# Substitutions in a minibinder against PglD

The target is a bacterial PglD N-terminal domain-containing protein.

Target sequence: MEDIVLVGFGGHAKSVADCIEREGKYNIVGYTDMQKADSRYSYLGTDDKLQAIFDSGIKNAIIGIGYMGKGAVRQHLYIKLKEIGFTLPVVTDPSAIVSSTAVIGEGTFIGKAAVINAEANIGKVAIINTKALVEHECAIGDYAHVAVGAVLCGQVQVGEAAFVGANATVIQCREIKVGTVVPAGATVR

Starting binder: GLSRELEELKEEFREALEEAKKYGTPRQIEEVIRTYGRVFAELEREMRERGFDDLLEELEEFLEAQ

Co-folded model of the target and the binder:
Amino acid sequence: MEDIVLVGFGGHAKSVADCIEREGKYNIVGYTDMQKADSRYSYLGTDDKLQAIFDSGIKNAIIGIGYMGKGAVRQHLYIKLKEIGFTLPVVTDPSAIVSSTAVIGEGTFIGKAAVINAEANIGKVAIINTKALVEHECAIGDYAHVAVGAVLCGQVQVGEAAFVGANATVIQCREIKVGTVVPAGATVR
Amino acid sequence: GLSRELEELKEEFREALEEAKKYGTPRQIEEVIRTYGRVFAELEREMRERGFDDLLEELEEFLEAQ
Repeated sequence: MEDIVLVGFGGHAKSVADCIEREGKYNIVGYTDMQKADSRYSYLGTDDKLQAIFDSGIKNAIIGIGYMGKGAVRQHLYIKLKEIGFTLPVVTDPSAIVSSTAVIGEGTFIGKAAVINAEANIGKVAIINTKALVEHECAIGDYAHVAVGAVLCGQVQVGEAAFVGANATVIQCREIKVGTVVPAGATVR
Repeated sequence: GLSRELEELKEEFREALEEAKKYGTPRQIEEVIRTYGRVFAELEREMRERGFDDLLEELEEFLEAQ
């Protein structure tokens, strides 16, 4: 079982860690953050330690920080981790239903009971959160977030770093532009 | 570049912090500060190492005003 480090540990990281443990592919060695959190995992120091962590033989990382603002922090961390040399695996909860024809970029998190249907294309460092539904032929940009219970009907395009709020519905063939925030519960027609 | 990235982060942080102060809890405010603070700390260090004195001073003044 390969080792993995969590970058950031807050509420979102608890969900990511639980899914990592359920998936059973990686051993969580600990996390980096600005300060020690109330966590059952080991605090490994600030992000300055990531180079030393990599040099010690830990080659996998995942971003434990959720979507905030327009996603600049997750983008910055992704670039930093790749520059150091980390692999950012896709973390998928075993309860998710993911089509074998879907393509999912590195560092993306697929939460509990999410559905990713045929020919969906999901970018890097995205969040497909708990119970989100991504229907056939959707295209989800890098750093985008499809929040808890959101529904994307067929052939929806979600731009880079866009946020589709909890329980929102996007009807078929719509485009959510780069960086757009769709409010929770909204219907995009 | 560093200057473009800093401006994007400052704008996002300002907006997120204002929203958390207006509608959020102390915990939400702390989370915003921690989330953006990790990148500001890294950028400050990089600017110092590379001798970007004007940009470093700009960042330090911005952080003090928050």

All structures and binding outcomes here are computed predictions, with no affinity measurements behind them.

## Y36R and E42R

Do Y36R and E42R weaken predicted binding? Yes, greatly. In the binder's second helix, Y36 rests on target M68 and V73, while E42 hydrogen-bonds to target H76 and pairs with K80. The mutant cannot be placed reliably, and either arginine could be responsible. Both are dropped.

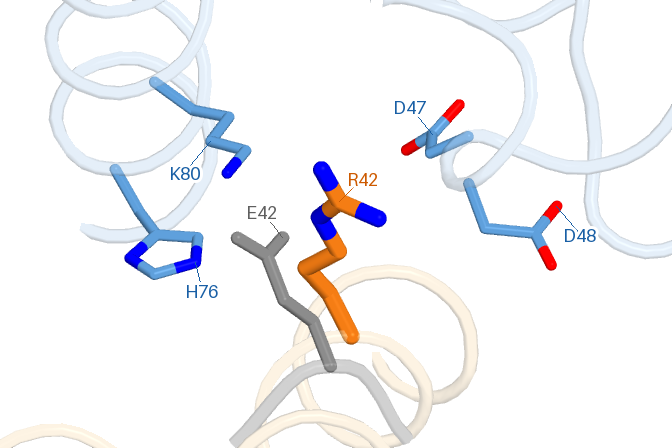
E42R near target D47, D48, H76 and K80, with the old side chain gray, the new one orange and target residues blue. Dashes in these pictures mark polar contacts in a single prediction; a bond that most other predictions lack is treated as absent in the text.

## E42D

True or false: E42D alone weakens predicted binding. False, it strengthens it. The shorter acid keeps its bonds to target H76 and K80, despite approaching the like-charged D48. Binder R34 and R38 gain packing on target Q35 and L77, respectively, perhaps reflecting a closer fit. This becomes the best design so far.

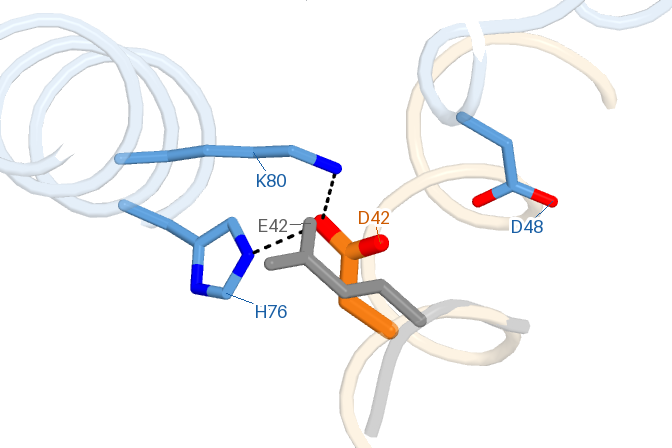
E42D with target D48, H76 and K80.

## E31F and V39L

Suppose E31F and V39L are introduced. What happens to binding? It probably weakens. In the second helix, F31 packs against target G10, I65 and M68, where glutamate made little contact, and L39 retains valine's partners. However, first-helix E5 and E12 lose hydrogen bonds to target H76 and K70, so the added bulk may shift the binder. Neither substitution stays.

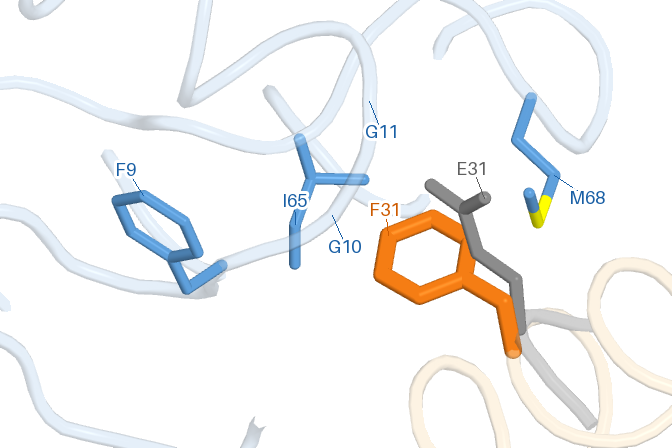
E31F with target G10, I65 and M68.

## Y36E

Is the Y36E mutant predicted to bind more strongly or more weakly than the best design so far? Far more weakly. Tyrosine covers target M68 and V73 and hydrogen-bonds to the M68 backbone; with glutamate, no dependable complex emerges. This nonpolar patch probably disfavors charge, which would also fit Y36R. Tyrosine stays.

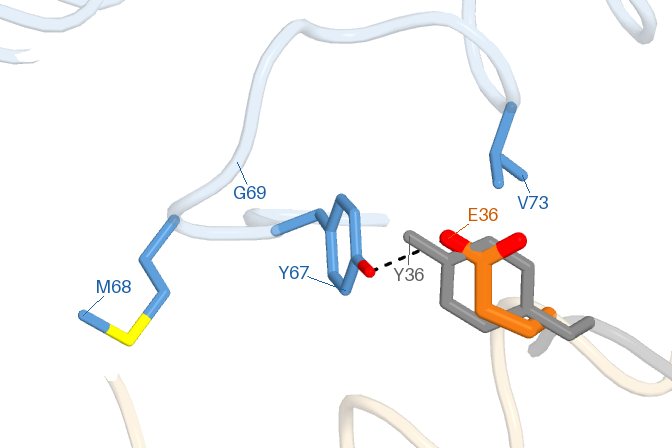
Y36E with target Y67, M68, G69 and V73.

## E5Q and R38N

Do E5Q and R38N lower predicted affinity? Yes, sharply. Q5 preserves the hydrogen bond to target H76. Second-helix R38 forms salt bridges with target D33 and D47 and bonds to the T32 backbone, whereas N38 only touches M34 and hydrogen-bonds to D47. The lost salt bridges are a likely cause, though neither substitution is isolated. Both are discarded.

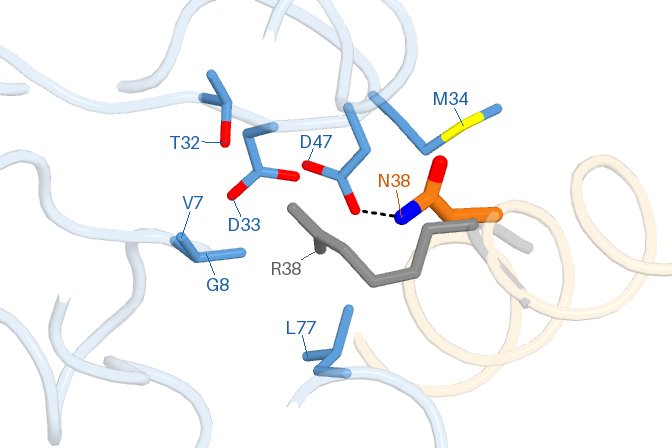
R38N with target T32, D33, M34 and D47.

## R38E

True or false: R38E weakens predicted binding. True, by a wide margin. Glutamate finds hydrogen bonds to the target backbone, but places a negative charge beside target D33 and D47, arginine's partners. Attraction presumably turns into repulsion, and R38 is retained.

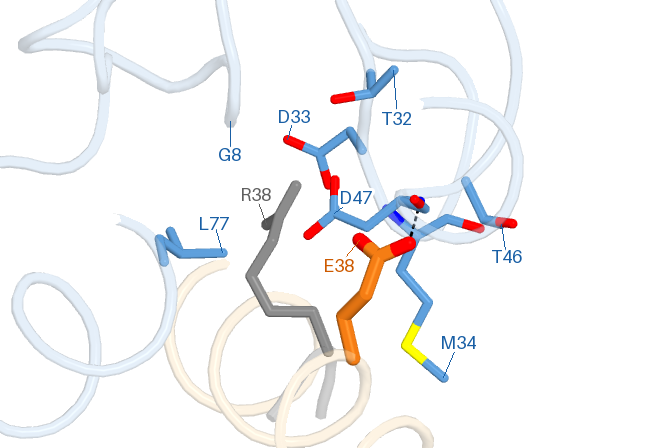
R38E with target D33, M34, T46 and D47.

## E15I and T35D

What would E15I and T35D do to binding? They would likely improve it. First-helix position 15 has no lasting target contact with either side chain. In the second helix, T35 lies against target M68 and V73; D35 instead touches I65 and forms a salt bridge with K70, though it sits near the acidic D33. That bridge may help, but the credit cannot be divided. Both substitutions enter the best design so far.

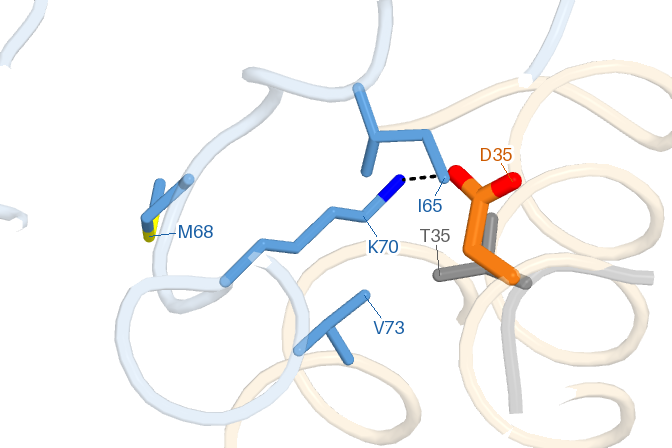
T35D with target I65, M68, K70 and V73.

## L9Y and E30Q

Is the mutant with L9Y and E30Q a stronger or weaker binder? Weaker, by prediction. First-helix L9 touches target A72 and V73, while tyrosine touches only A72. Q30 loses glutamate's hydrogen bond to target Q35, and binder E5 and E12 also lose contacts. The ring may fit poorly, but either substitution could matter, and neither is kept.

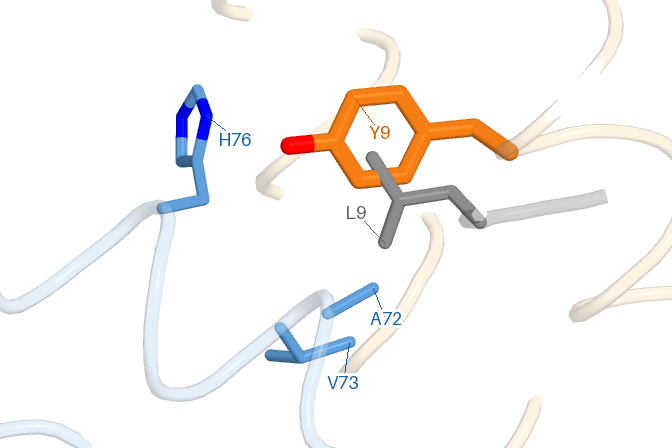
L9Y with target A72, V73 and H76.

## D35T and R38S

Do D35T and R38S weaken the modelled binding? Yes. Restoring threonine trades the salt bridge with target K70 for packing on M68 and V73. Serine bonds to the target's M34 backbone but cannot replace arginine's bridges to D33 and D47. Both losses plausibly contribute, so D35 and R38 remain.

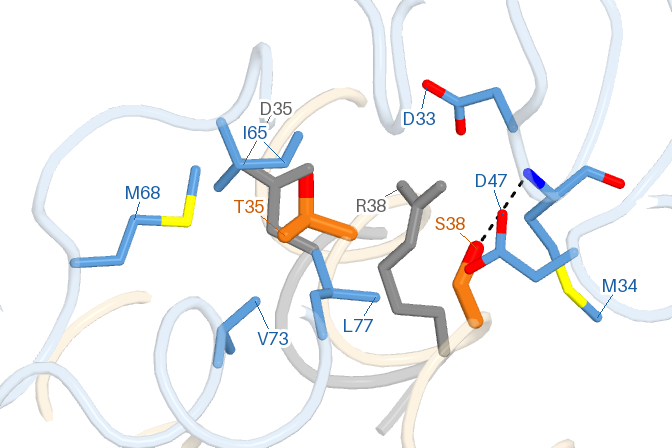
R38S and D35T with target D33, M34, D47, I65, M68 and V73.

## V39I

True or false: V39I weakens predicted binding. True. Isoleucine keeps valine's contacts with target V73 and H76 and adds L77, but binder L9, E19 and Q28 lose contacts elsewhere. As with leucine earlier, a larger side chain may disturb how the helices sit. Valine stays.

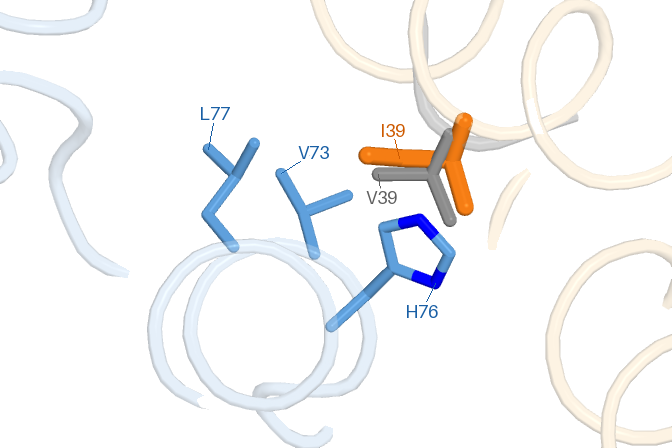
V39I with target V73, H76 and L77.

## D35E

Suppose the binder receives D35E. How does binding respond? It probably weakens. The longer acid touches target I65 and M68 and stays near D33, but loses the salt bridge to K70. Side-chain length seems to matter here, since the charge is unchanged. Aspartate is retained.

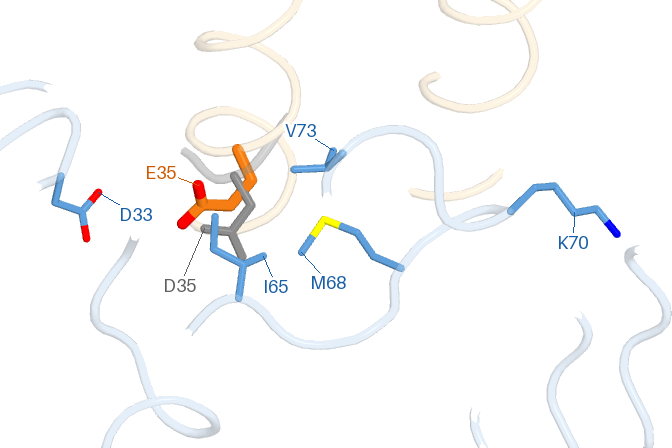
D35E with target D33, I65, M68 and K70.

## A16L and V39R

Are A16L and V39R predicted to give a stronger or weaker binder? A much weaker one. First-helix A16 only grazes target M68, while V39 sits against target V73 and H76. The mutant has no trustworthy binding arrangement, so crowding or a buried charge can only be suspected. Both substitutions are dropped.

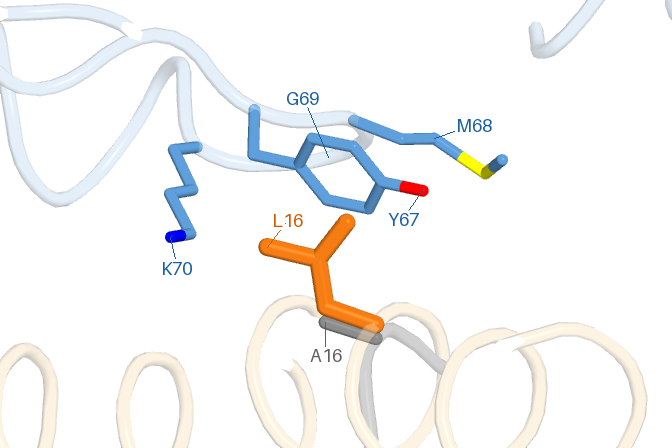
A16L, laid onto the earlier design's pose, with target Y67, M68, G69 and K70.

## E19Y and D35N

Do E19Y and D35N reduce predicted binding? No, it is about unchanged. Y19 loses glutamate's contact with target M68. N35 gives up the salt bridge to target K70 but avoids the like-charge encounter with D33, and packs on I65 and M68. These effects may cancel, suggesting that a short side chain here need not be charged. The best design so far stands.

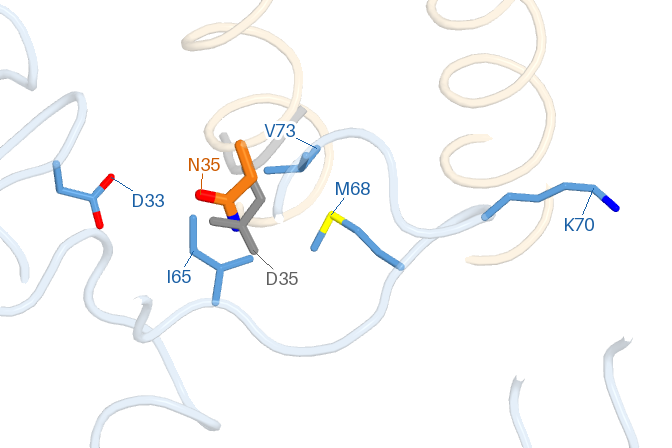
D35N with target D33, I65, M68 and K70.

## E31Y and L43M

True or false: E31Y with L43M lowers predicted affinity. True. Y31 still touches target G10 but loses glutamate's hydrogen bond to the G11 backbone. At second-helix position 43, leucine's faint contact with target H76 disappears. An aromatic at 31 again accompanies a loss, though never on its own. Neither substitution is carried forward.

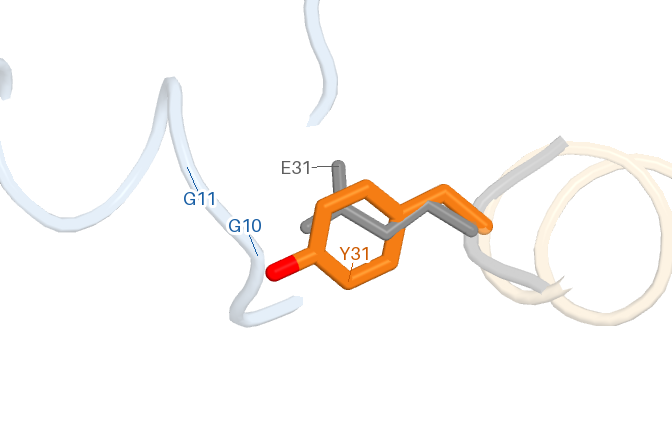
E31Y with target G10 and G11.

## E12D

What would E12D do to binding? Probably very little. Binder E12 hydrogen-bonds to the backbone of target G71 and A72, and aspartate extends this to K70. Meanwhile, binder L9 loses its packing on target A72 and V73, perhaps offsetting the gain. The best design so far is unchanged.

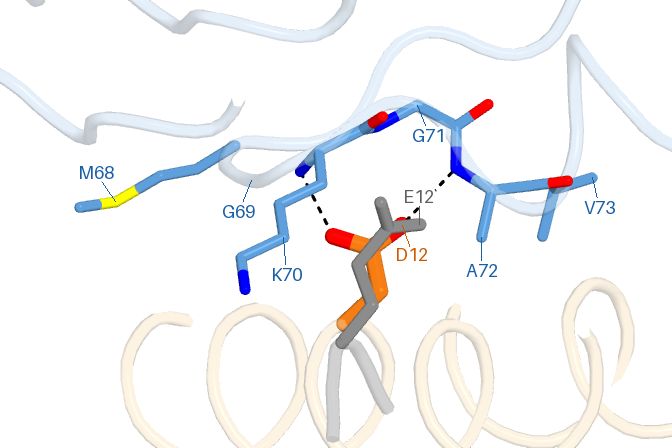
E12D with target G69, K70, G71 and A72.

## E12D and Y36F

Is the mutant combining E12D and Y36F predicted to be stronger or weaker than the best design so far? Stronger. D12 again bonds to the target backbone from K70 to A72. Y36 bonds to the target's G69 backbone and touches K70 and V73; without the hydroxyl, F36 packs on Y67 and V73. Binder A16 also meets target Y67, and E11 pairs with target K70. Since E12D alone changes little, the gain points to Y36F, at least alongside D12, perhaps through better nonpolar packing. Both are kept.

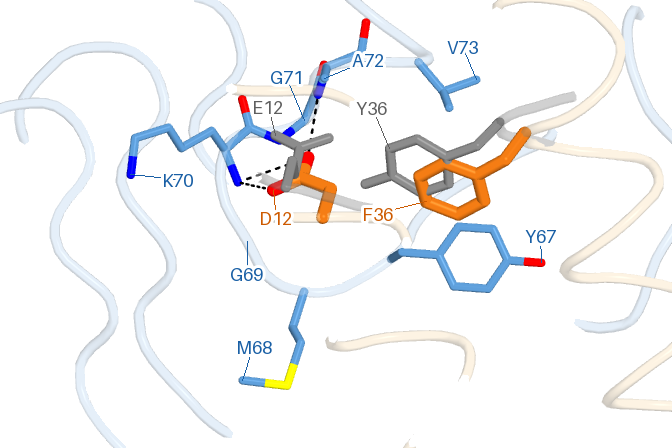
E12D and Y36F with target Y67, K70, G71, A72 and V73.

## The resulting design

The best design overall carries E12D, E15I, T35D, Y36F and E42D, and is predicted to bind far better than the starting binder, with a confidently modelled interface.

Final binder: GLSRELEELKEDFRIALEEAKKYGTPRQIEEVIRDFGRVFADLEREMRERGFDDLLEELEEFLEAQ

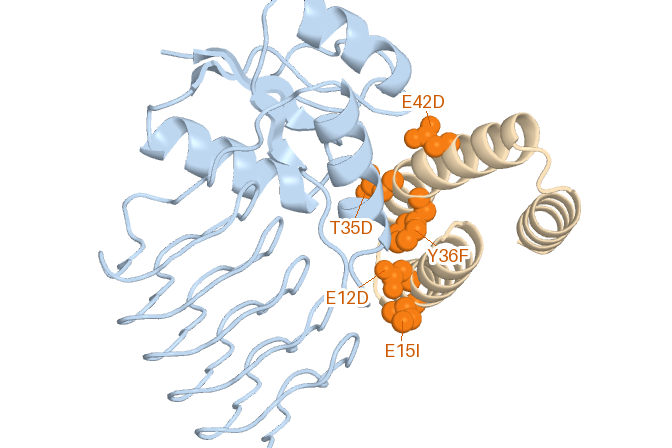
The final complex, with the target pale blue, the binder pale orange and side chains that differ from the start as orange spheres.

## What this target wants

The predictions favor a second helix with arginine at 38 facing target D33 and D47, and aspartate at 42 facing target H76 and K80. Between them, valine at 39 suits target V73 and H76. Position 36 favors an aromatic ring, preferably phenylalanine when paired with D12, against target Y67 and V73. Position 35 appears to suit a short polar side chain; in the final design, its aspartate hydrogen-bonds to target Y67.

On the first helix, either acid at 12 can bond to the target backbone around G71 and A72, while L9 and I15 supply packing on target A72 and M68.

The predictions argue against charge at 36, replacing arginine at 38, enlarging 39 and using glutamate at 35. Aromatics at 9 or 31 also look unfavorable, although they appear only alongside other substitutions.